# Nanobody variants against an AraC-like helix-turn-helix domain

The target is the HTH araC/xylS-type domain of a putative AraC-like transcription regulator from Streptomyces antibioticus.

Target sequence: ASALTFLHRDPAHSWTVAELASAAAVSRSTLAARFKATVGQGPLEYLTRWRIELTARQLREGSAPLAAIAHSVGYGSESALSVAFKRVLGMNPGDYRKH

Starting nanobody (VHH), numbered sequentially along the chain: EVQLVESGGGLVQAGGSLRLFCAASGFTSDINIMAWLRQAPGKRREWVADIPNSYATWYADSVKDRFTISRDNAKNTVSLQMNSLKPEDTAIYFCARIDYTYSGSGWYPSKDREYWGQGTQVTVSS

The two are predicted to dock like this:
């Protein structure tokens, strides 16, 4: 299975580049090159964007509290999710939910 | 039947601007990423910009601050505003889309995982 499949299937897992390369049975440099070729960015950058995309969907489509969303997508706290969310989307999750 | 149709390419002088358009039709998916890629002669295809459903845009470093990707979900269109064009931006530009579907235990690319338009030529003269 491709490294993308691992990230998409289990975004909450604490993936490292080494672990993902091992899971995909490729070297770390091959993993990085394949991710760049496939999605234009490195695997951990892509994972962050995937986690934020899932968060944004949950904020628009549900009422789950932010702490629950954070754990479901792989952040250890609501704070950690909020920092990443603002970095990626330019606004706080609460503001996005009202949007 | 799924389709991606690009337009807006052409010849422009360095420093100029172009706006590319991509009309998407026939798609149904829960999550998708719309993207622009480019391929210069003799070079590998590279990602230029992408925009997912959340509007969390991404840009390659070489085009950051010069290009702006946008999408209109109501019209099923994606566009790429290209400003301050340089000769190295000369390439065939492709619209692309990656669809994801929920499958019990996670999100997976759909069977038709990646879709491509035919491309539109952008030529930047010095």
């Amino acid at each position: 299975a491709s490294a993308l499949t691992f990230l998409h299937r289990d975004p909450a897992h604490s993936w490292t580049v080494a672990e993902l390369a091992s899971a995909a049975a490729v070297s770390r440099s091959t993993l990085a090159a394949r991710f760049k070729a496939t999605v234009g960015q490195g695997p951990l950058e892509y994972l962050t964007r995937w986690r934020i995309e899932l968060t944004a969907r949950q904020l628009r489509e549900g009422s789950a509290p932010l702490a629950a969303i954070a754990h479901s997508v792989g952040y250890g706290s609501e704070s950690a999710l909020s920092v990443a969310f603002k970095r990626v989307l330019g606004m706080n999750p609460g503001d996005y939910r009202k949007h | 039947e799924v389709q991606l149709v690009e337009s807006g390419g052409g010849l422009v002088q360095a420093g100029g601007s172009l706006r590319l358009f991509c009309a998407a039709s026939g798609f149904t998916s829960d999550i998708n990423i719309m993207a622009w890629l480019r391929q210069a002669p003799g070079k590998r295809r590279e990602w230029v910009a992408d925009i997912p459903n959340s509007y969390a845009t991404w840009y390659a470093d070489s085009v950051k601050d010069r290009f702006t990707i946008s999408r209109d979900n109501a019209k099923n269109t994606v566009s790429l505003q290209m400003n301050s064009l340089k000769p190295e931006d000369t390439a065939i530009y492709f619209c692309a889309r990656i669809d994801y579907t929920y499958s019990g235990s996670g999100w997976y690319p759909s069977k038709d995982r990646e879709y491509w338009g035919q491309g539109t030529q952008v030529t930047v003269s010095s």

All structures and binding outcomes here come from computation, and none has been measured.

1. The change p.Trp58Ala, in CDR2, is predicted to weaken binding. In the starting design, the binder's Trp58 lies against target Gly40, Gln41 and Arg49 and hydrogen bonds to target Glu45. Alanine has neither the broad ring nor its NH donor, and the variant cannot be placed reliably on the target, suggesting that this design leans on the ring. The starting design remains the current lead.

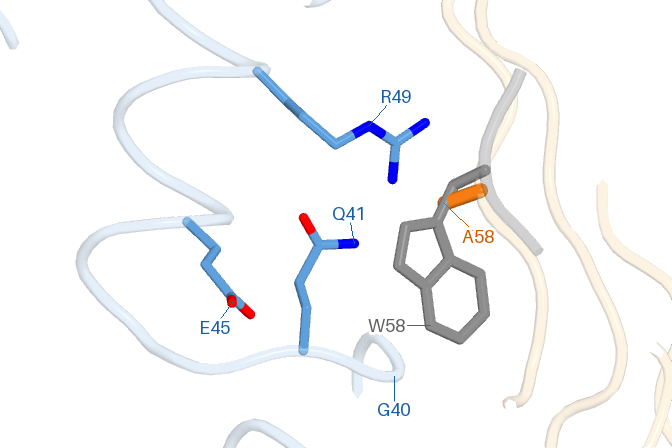
The p.Trp58Ala site, with the old side chain in gray, the new one in orange, and target Gly40, Gln41, Glu45 and Arg49 in blue. Only one of the repeated predictions is pictured each time, with dashes for its possible hydrogen bonds; a bond that most other predictions lack is treated as absent in the text.

2. With p.Asp30Ser in CDR1, predicted binding is weaker. The aspartate only grazes target Arg57, yet the serine variant has no dependable binding pose. Opposite charges attract without tight packing, so losing the negative charge near that arginine is a plausible cause. The binder keeps Asp30.

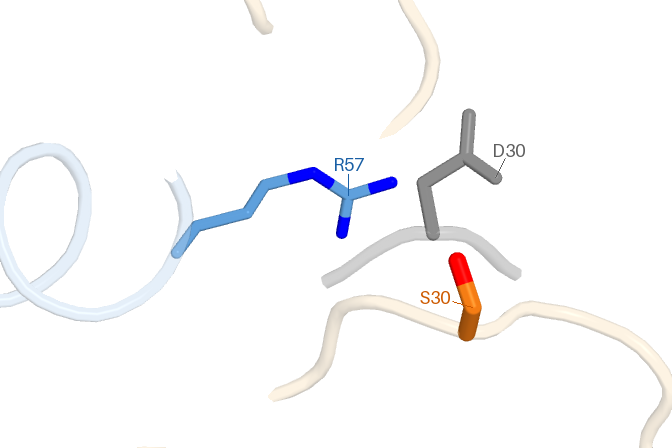
The p.Asp30Ser change beside target Arg57.

3. The aromatic swap p.Trp58Tyr leaves predicted binding about the same. Tyrosine still rests on target Arg49 but gives up tryptophan's contacts with target Gly40, Gln41 and Glu45. Hydrogen bonds also disappear between the binder's Ala56 backbone and target Arg49, and between binder Tyr108 and target Arg9. A ring against Arg49 may be enough in this background. The change is not carried forward.

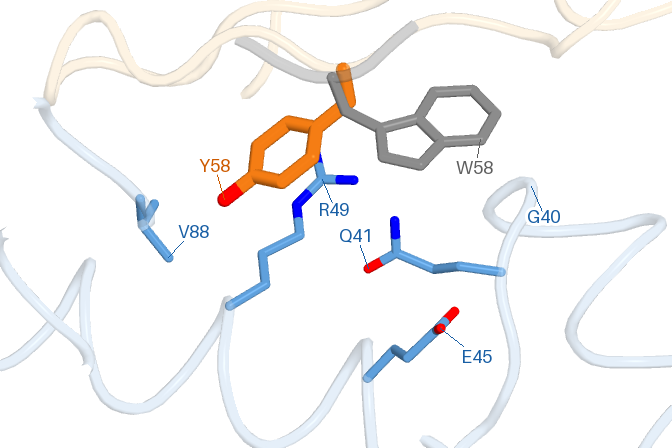
The p.Trp58Tyr change with target Gly40, Gln41, Glu45, Arg49 and Val88.

4. The CDR2 variant p.Asn53Ser is expected to be a weaker binder. The asparagine is linked to target Glu53 by a backbone hydrogen bond, whereas serine yields no trustworthy model of the complex. Such a bond could in principle survive the substitution, so the cause is uncertain, though a shift in loop shape is possible. The current lead is unchanged.

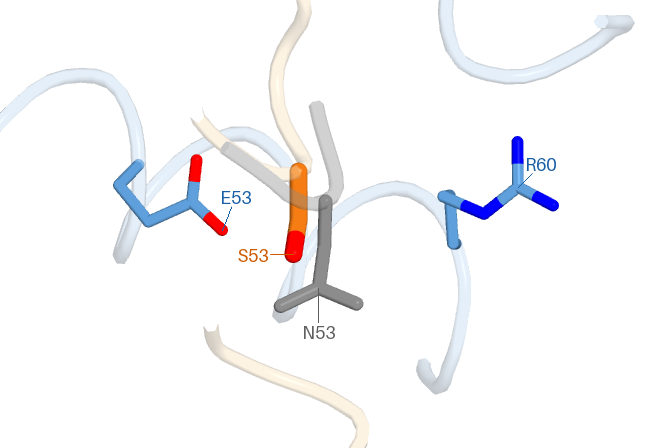
The p.Asn53Ser change near target Glu53 and Arg60.

5. Together, p.Pro52Leu + p.Lys111Asp are predicted to strengthen binding. In CDR2, proline contacts target Glu53, while leucine also reaches target Arg49, probably covering the aliphatic stems of these charged helix residues. Binder position 111, in CDR3, has no lasting target contact before or after, and binder Asn53 loses its backbone hydrogen bond to target Glu53. Neither change is tested alone, so the gain belongs to the pair. This variant becomes the current lead.

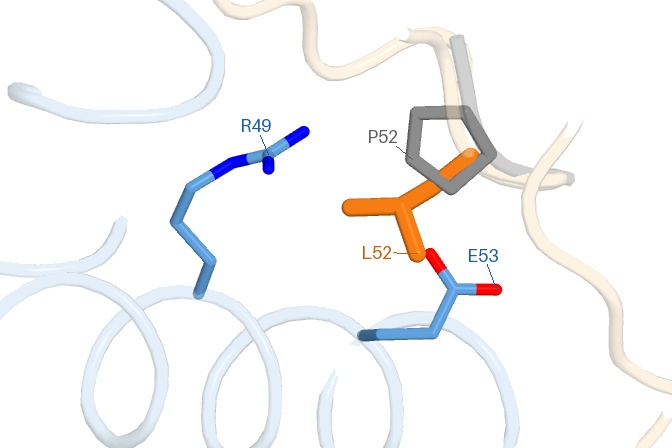
The p.Pro52Leu change with target Arg49 and Glu53.

6. Next, p.Leu52Phe is expected to enhance affinity. Phenylalanine has the same target partners as leucine, Arg49 and Glu53, so no new partner explains the gain. A reasonable inference is that a larger, flat ring fits this helix face more closely than a branched side chain does. Phe52 joins Asp111 in the current lead.

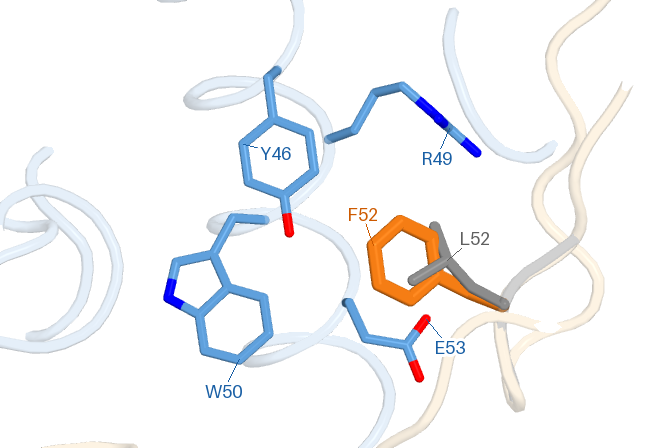
The p.Leu52Phe change among target Tyr46, Arg49, Trp50 and Glu53.

7. On this background, p.Trp58Ala is predicted to weaken binding. Tryptophan covers target Gly40, Gln41 and Arg49, while alanine only brushes Gln41 and Arg49. Binder Phe52 picks up target Tyr46, but binder Ala56 loses target Leu89. The complex keeps a defined pose this time, although the added packing apparently fails to make up for what is lost. Trp58 stays in the current lead.

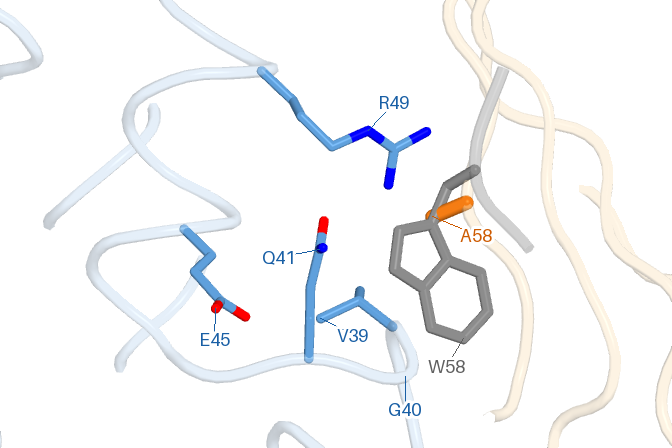
The p.Trp58Ala change with target Val39, Gly40, Gln41, Glu45 and Arg49.

8. Predicted binding is essentially unchanged by p.Ser105Gln in CDR3. Serine and glutamine both make only glancing contact with target Arg9, so the longer polar side chain seems to find nothing useful. Elsewhere, binder Ile33 comes away from target Tyr46 and binder Ser54 from target Leu89, without an evident net cost. The change is not kept.

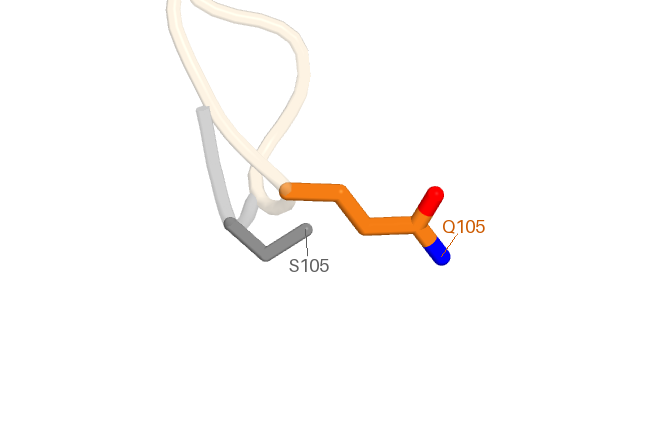
The p.Ser105Gln change, with no target residue near enough to be drawn.

9. With p.Phe52Tyr, predicted binding is much weaker. Phenylalanine sits against target Arg49 and Glu53, but the tyrosine variant has no credible docked arrangement. The only chemical difference is a hydroxyl at the ring tip. Since proline, leucine and phenylalanine are all accommodated, the site probably lacks either room or a hydrogen bond partner for that polar group. The current lead retains Phe52.

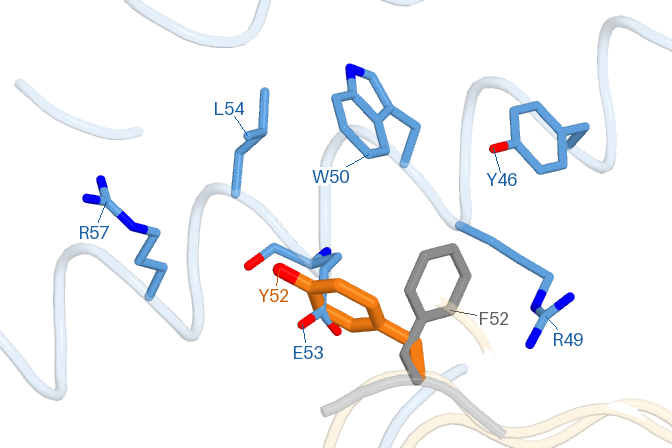
The p.Phe52Tyr variant laid onto the earlier design's pose, with target Tyr46, Arg49, Trp50, Glu53, Leu54 and Arg57.

10. The CDR2 change p.Asp50Tyr is expected to reduce affinity sharply. The aspartate forms a salt bridge with target Arg49, the same residue that the binder's Phe52 and Trp58 lie against. With tyrosine, the binding pose becomes uncertain. The substitution both removes a complementary charge and adds bulk, and either could be responsible. The binder keeps Asp50.

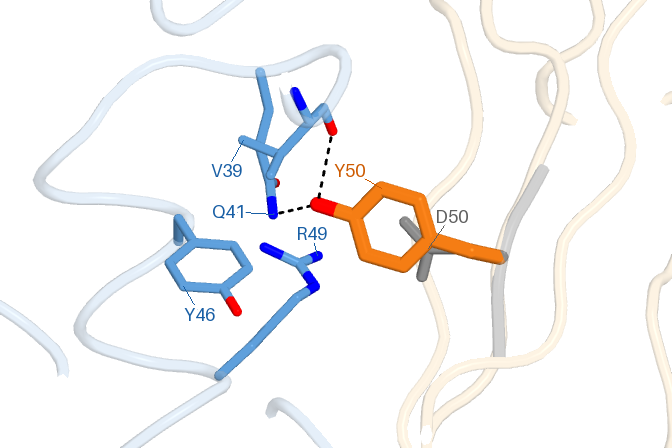
The p.Asp50Tyr change with target Val39, Gln41, Tyr46 and Arg49.

11. The double variant p.Ser54Asp + p.Trp58Tyr is expected to be a far weaker binder. In the current lead, CDR2 Ser54 makes backbone and side-chain hydrogen bonds with target Glu53 and touches target Leu89, while binder Trp58 covers target Gly40, Gln41 and Arg49. The variant cannot be positioned with confidence. Aspartate would replace a hydroxyl donor with a negative charge beside a glutamate, making repulsion plausible, but its effect is not isolated. Both changes are dropped.

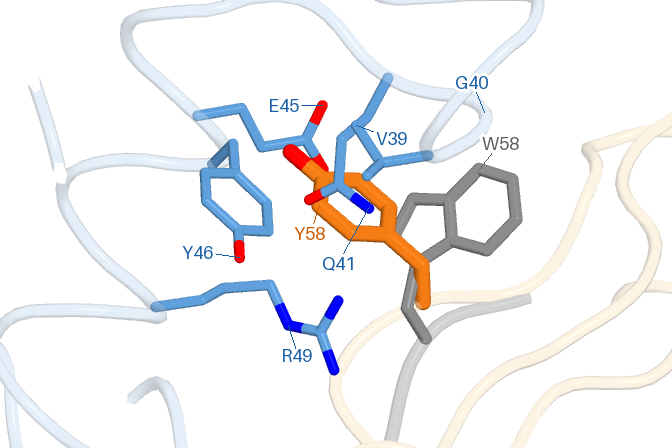
The p.Trp58Tyr change, with the variant laid onto the earlier design's pose, near target Gly40, Gln41, Glu45 and Arg49.

12. For p.Ser54Asp + p.Trp58Phe, predicted binding is also far weaker. No reliable pose emerges to replace the serine's bonds to target Glu53 and the tryptophan's packing around target Arg49. Aspartate at binder position 54 is common to both pairs, and tyrosine at 58 is tolerated in variant 3, so suspicion falls on the aspartate. That remains an inference, because variant 3 has a different background. The current lead stands.

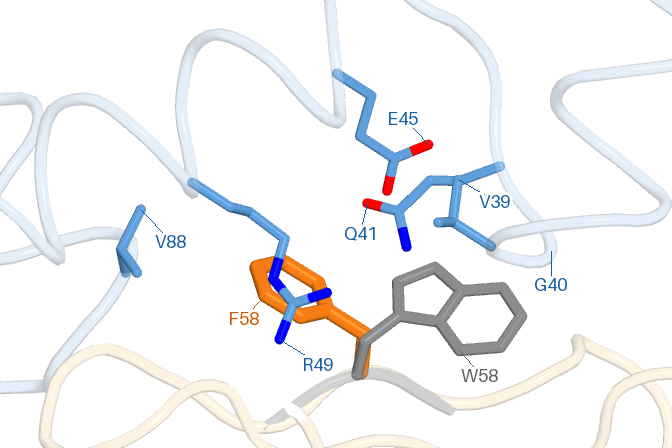
The p.Trp58Phe change, with the variant laid onto the earlier design's pose, near target Gly40, Gln41, Arg49 and Val88.

13. The change p.Asn53Thr is predicted to strengthen binding. Asparagine by now only skims target Glu53, and threonine lightly touches target Glu53 and Arg60. Meanwhile, binder Phe52 takes over from binder Ile33 in contacting target Tyr46. With so little direct contact, the benefit may be conformational: beta-branched threonine restricts the backbone in a way that serine, tried in variant 4, does not. Thr53 is carried into the current lead.

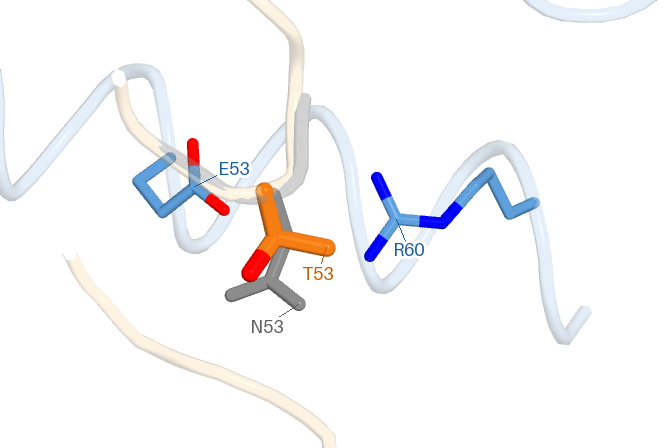
The p.Asn53Thr change near target Glu53 and Arg60.

14. Combining p.Ile31Tyr + p.Asp111His is expected to reduce affinity. In CDR1, isoleucine nestles against target Trp50, Glu53 and Arg57. Tyrosine hydrogen bonds to target Arg57 and Glu61 but keeps only the Arg57 packing, and the salt bridge that binder Asp30 now makes with that arginine is lost. Binder position 111 still has no steady partner. The new polar bonds may be a poor trade for what they displace, although the two changes cannot be separated. Neither is kept.

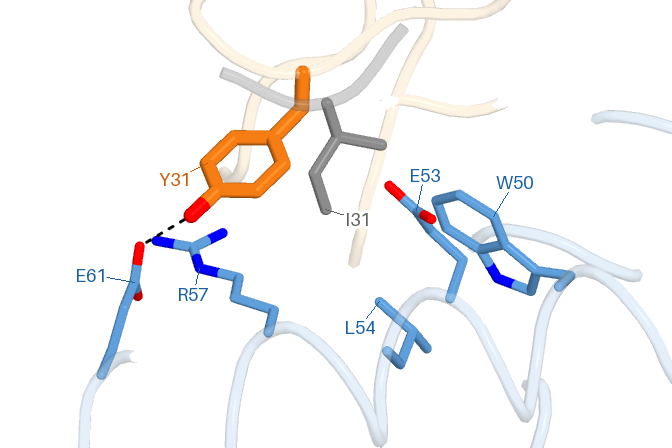
The p.Ile31Tyr change with target Trp50, Glu53, Leu54, Arg57 and Glu61.

15. The variant p.Asp30Tyr is expected to be a weaker binder. Aspartate forms a salt bridge with target Arg57, despite lying near the like-charged target Glu61, whereas tyrosine hardly reaches the arginine. Taken with the serine in variant 2, this suggests that the attraction outweighs the nearby repulsion. Asp30 remains in the current lead.

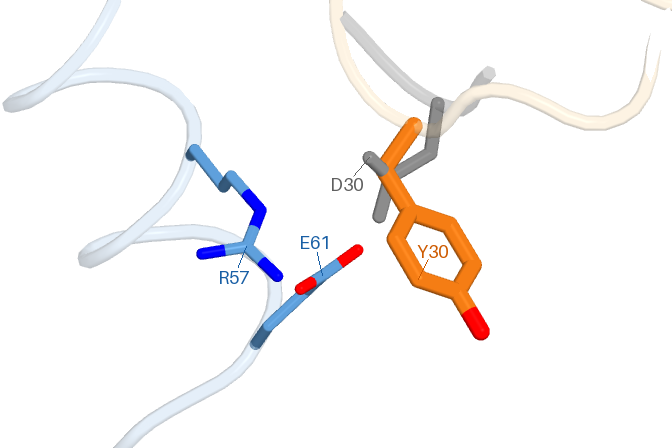
The p.Asp30Tyr change beside target Arg57 and Glu61.

16. In CDR3, p.Tyr100Arg is predicted to weaken binding. Tyrosine rests against target His8 and Trp50 and hydrogen bonds to target Tyr46. Arginine contacts and hydrogen bonds to His8 but loses the other partners. Binder Tyr102 gains packing against target Leu54 and Arg57, while binder Trp107 lets go of that arginine. This aromatic patch of the target seems better matched by a ring than by a flexible, charged chain, and the binder keeps Tyr100.

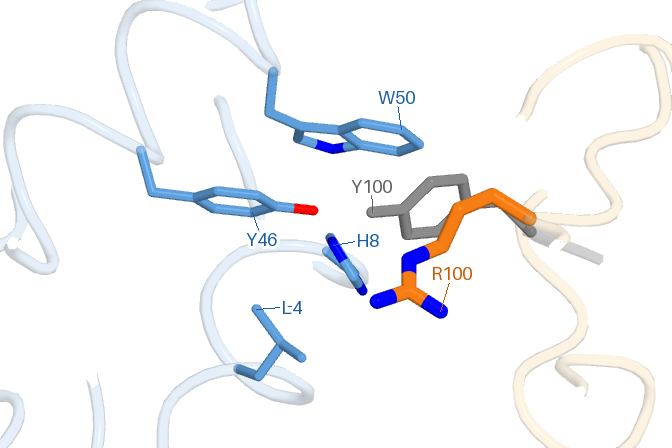
The p.Tyr100Arg change among target Leu4, His8, Tyr46 and Trp50.

17. With p.Asp111Ser, predicted binding holds about level. Neither side chain engages the target consistently, which fits the neutral outcome and suggests that a negative charge is not required at this CDR3 position. The current lead continues with Asp111.

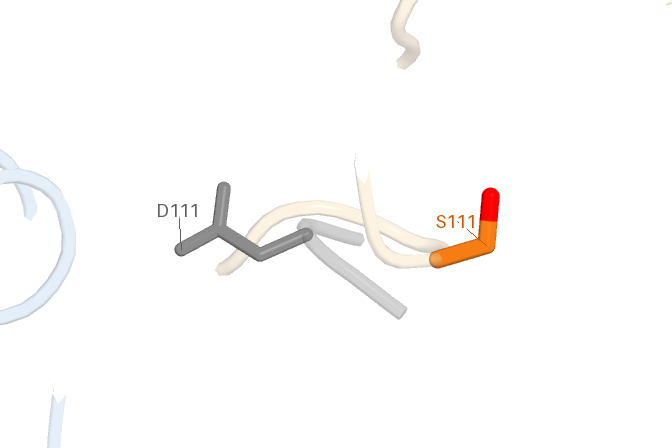
The p.Asp111Ser change, with the old binder laid onto the new pose and no target residue near enough to be drawn.

18. The change p.Ser105Gly is expected to have little effect on affinity. Glycine, like serine, is only marginally in touch with target Arg9. Lengthening this side chain in variant 8 and removing it here give similar outcomes, so it probably contributes little to the interface. The binder retains Ser105.

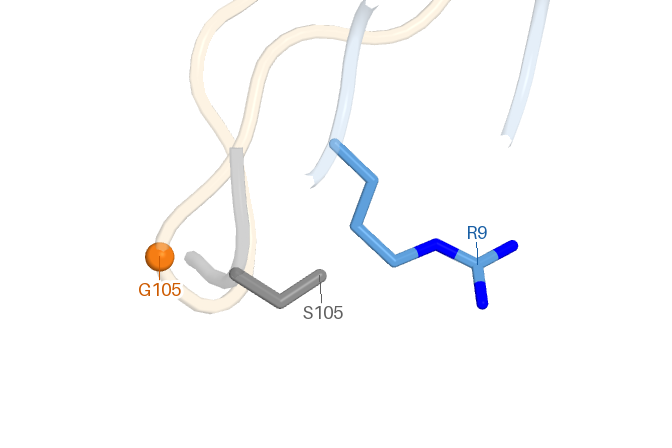
The p.Ser105Gly change near target Arg9.

19. Applied to the current lead, p.Trp58Ala is predicted to strengthen binding. Tryptophan's packing against target Gly40, Gln41 and Arg49 and its hydrogen bond to Glu45 give way to faint contacts with target Val39, Gln41 and Arg49. However, the binder's framework Asp61 gains a salt bridge to target Lys36, binder Ser54 settles against target Glu53, and binder Ala56 trades target Leu89 for Arg49. Only Thr53 distinguishes this sequence from variant 7, so the effect of alanine depends on that residue. Perhaps a better organized CDR2 lets the nanobody reseat once the bulky ring is gone. This variant becomes the current lead.

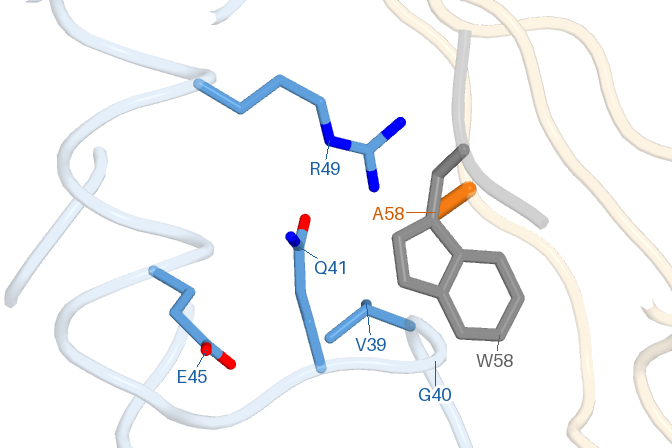
The p.Trp58Ala change alongside target Val39, Gly40, Gln41, Glu45 and Arg49.

The best design overall is variant 19, which differs from the start by p.Pro52Phe + p.Asn53Thr + p.Trp58Ala + p.Lys111Asp. Its predicted binding is far stronger than that of the starting design, with moderate confidence in the modelled interface.

Final sequence: EVQLVESGGGLVQAGGSLRLFCAASGFTSDINIMAWLRQAPGKRREWVADIFTSYATAYADSVKDRFTISRDNAKNTVSLQMNSLKPEDTAIYFCARIDYTYSGSGWYPSDDREYWGQGTQVTVSS

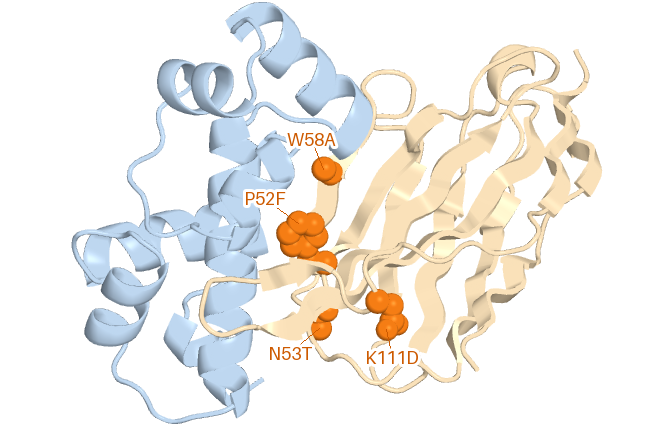
The whole final complex, with the target in pale blue, the binder in pale orange, and side chains that differ from the start as orange spheres.

For this target, the predictions favor a CDR2 fitted closely to the helix that carries Arg49 and Glu53. Binder position 52 does best with nonpolar phenylalanine, which ends up against target Tyr46, Arg49, Trp50 and Glu53. Around it, binder Asp50 pairs with target Arg49, and the small hydroxyl-bearing Thr53 and Ser54 both hydrogen bond to target Glu53 in the final model. Alanine is preferred at binder position 58 only in the background containing Thr53. In the earlier backgrounds, tryptophan does better.

Outside CDR2, the models favor an acidic side chain at binder position 30 facing target Arg57, hydrophobic isoleucine at 31 against target Trp50, and aromatic tyrosine at 100 against target His8 and Trp50. The binder's Trp47 covers target Thr38 to Gly40, its Asp61 pairs with target Lys36, its Trp107 lies on target Trp50, Leu54 and Arg57, and its Tyr108 meets target Arg9, though none of these binder residues is tested by substitution. Binder positions 105 and 111 tolerate the single changes tried.

The predictions argue against adding a hydroxyl to the binder's Phe52, replacing its Asp30 or Asp50 with the neutral residues tried, or exchanging its Tyr100 for arginine. Aspartate at 54 and tyrosine at 31 also look unfavorable, although that evidence comes only from paired changes.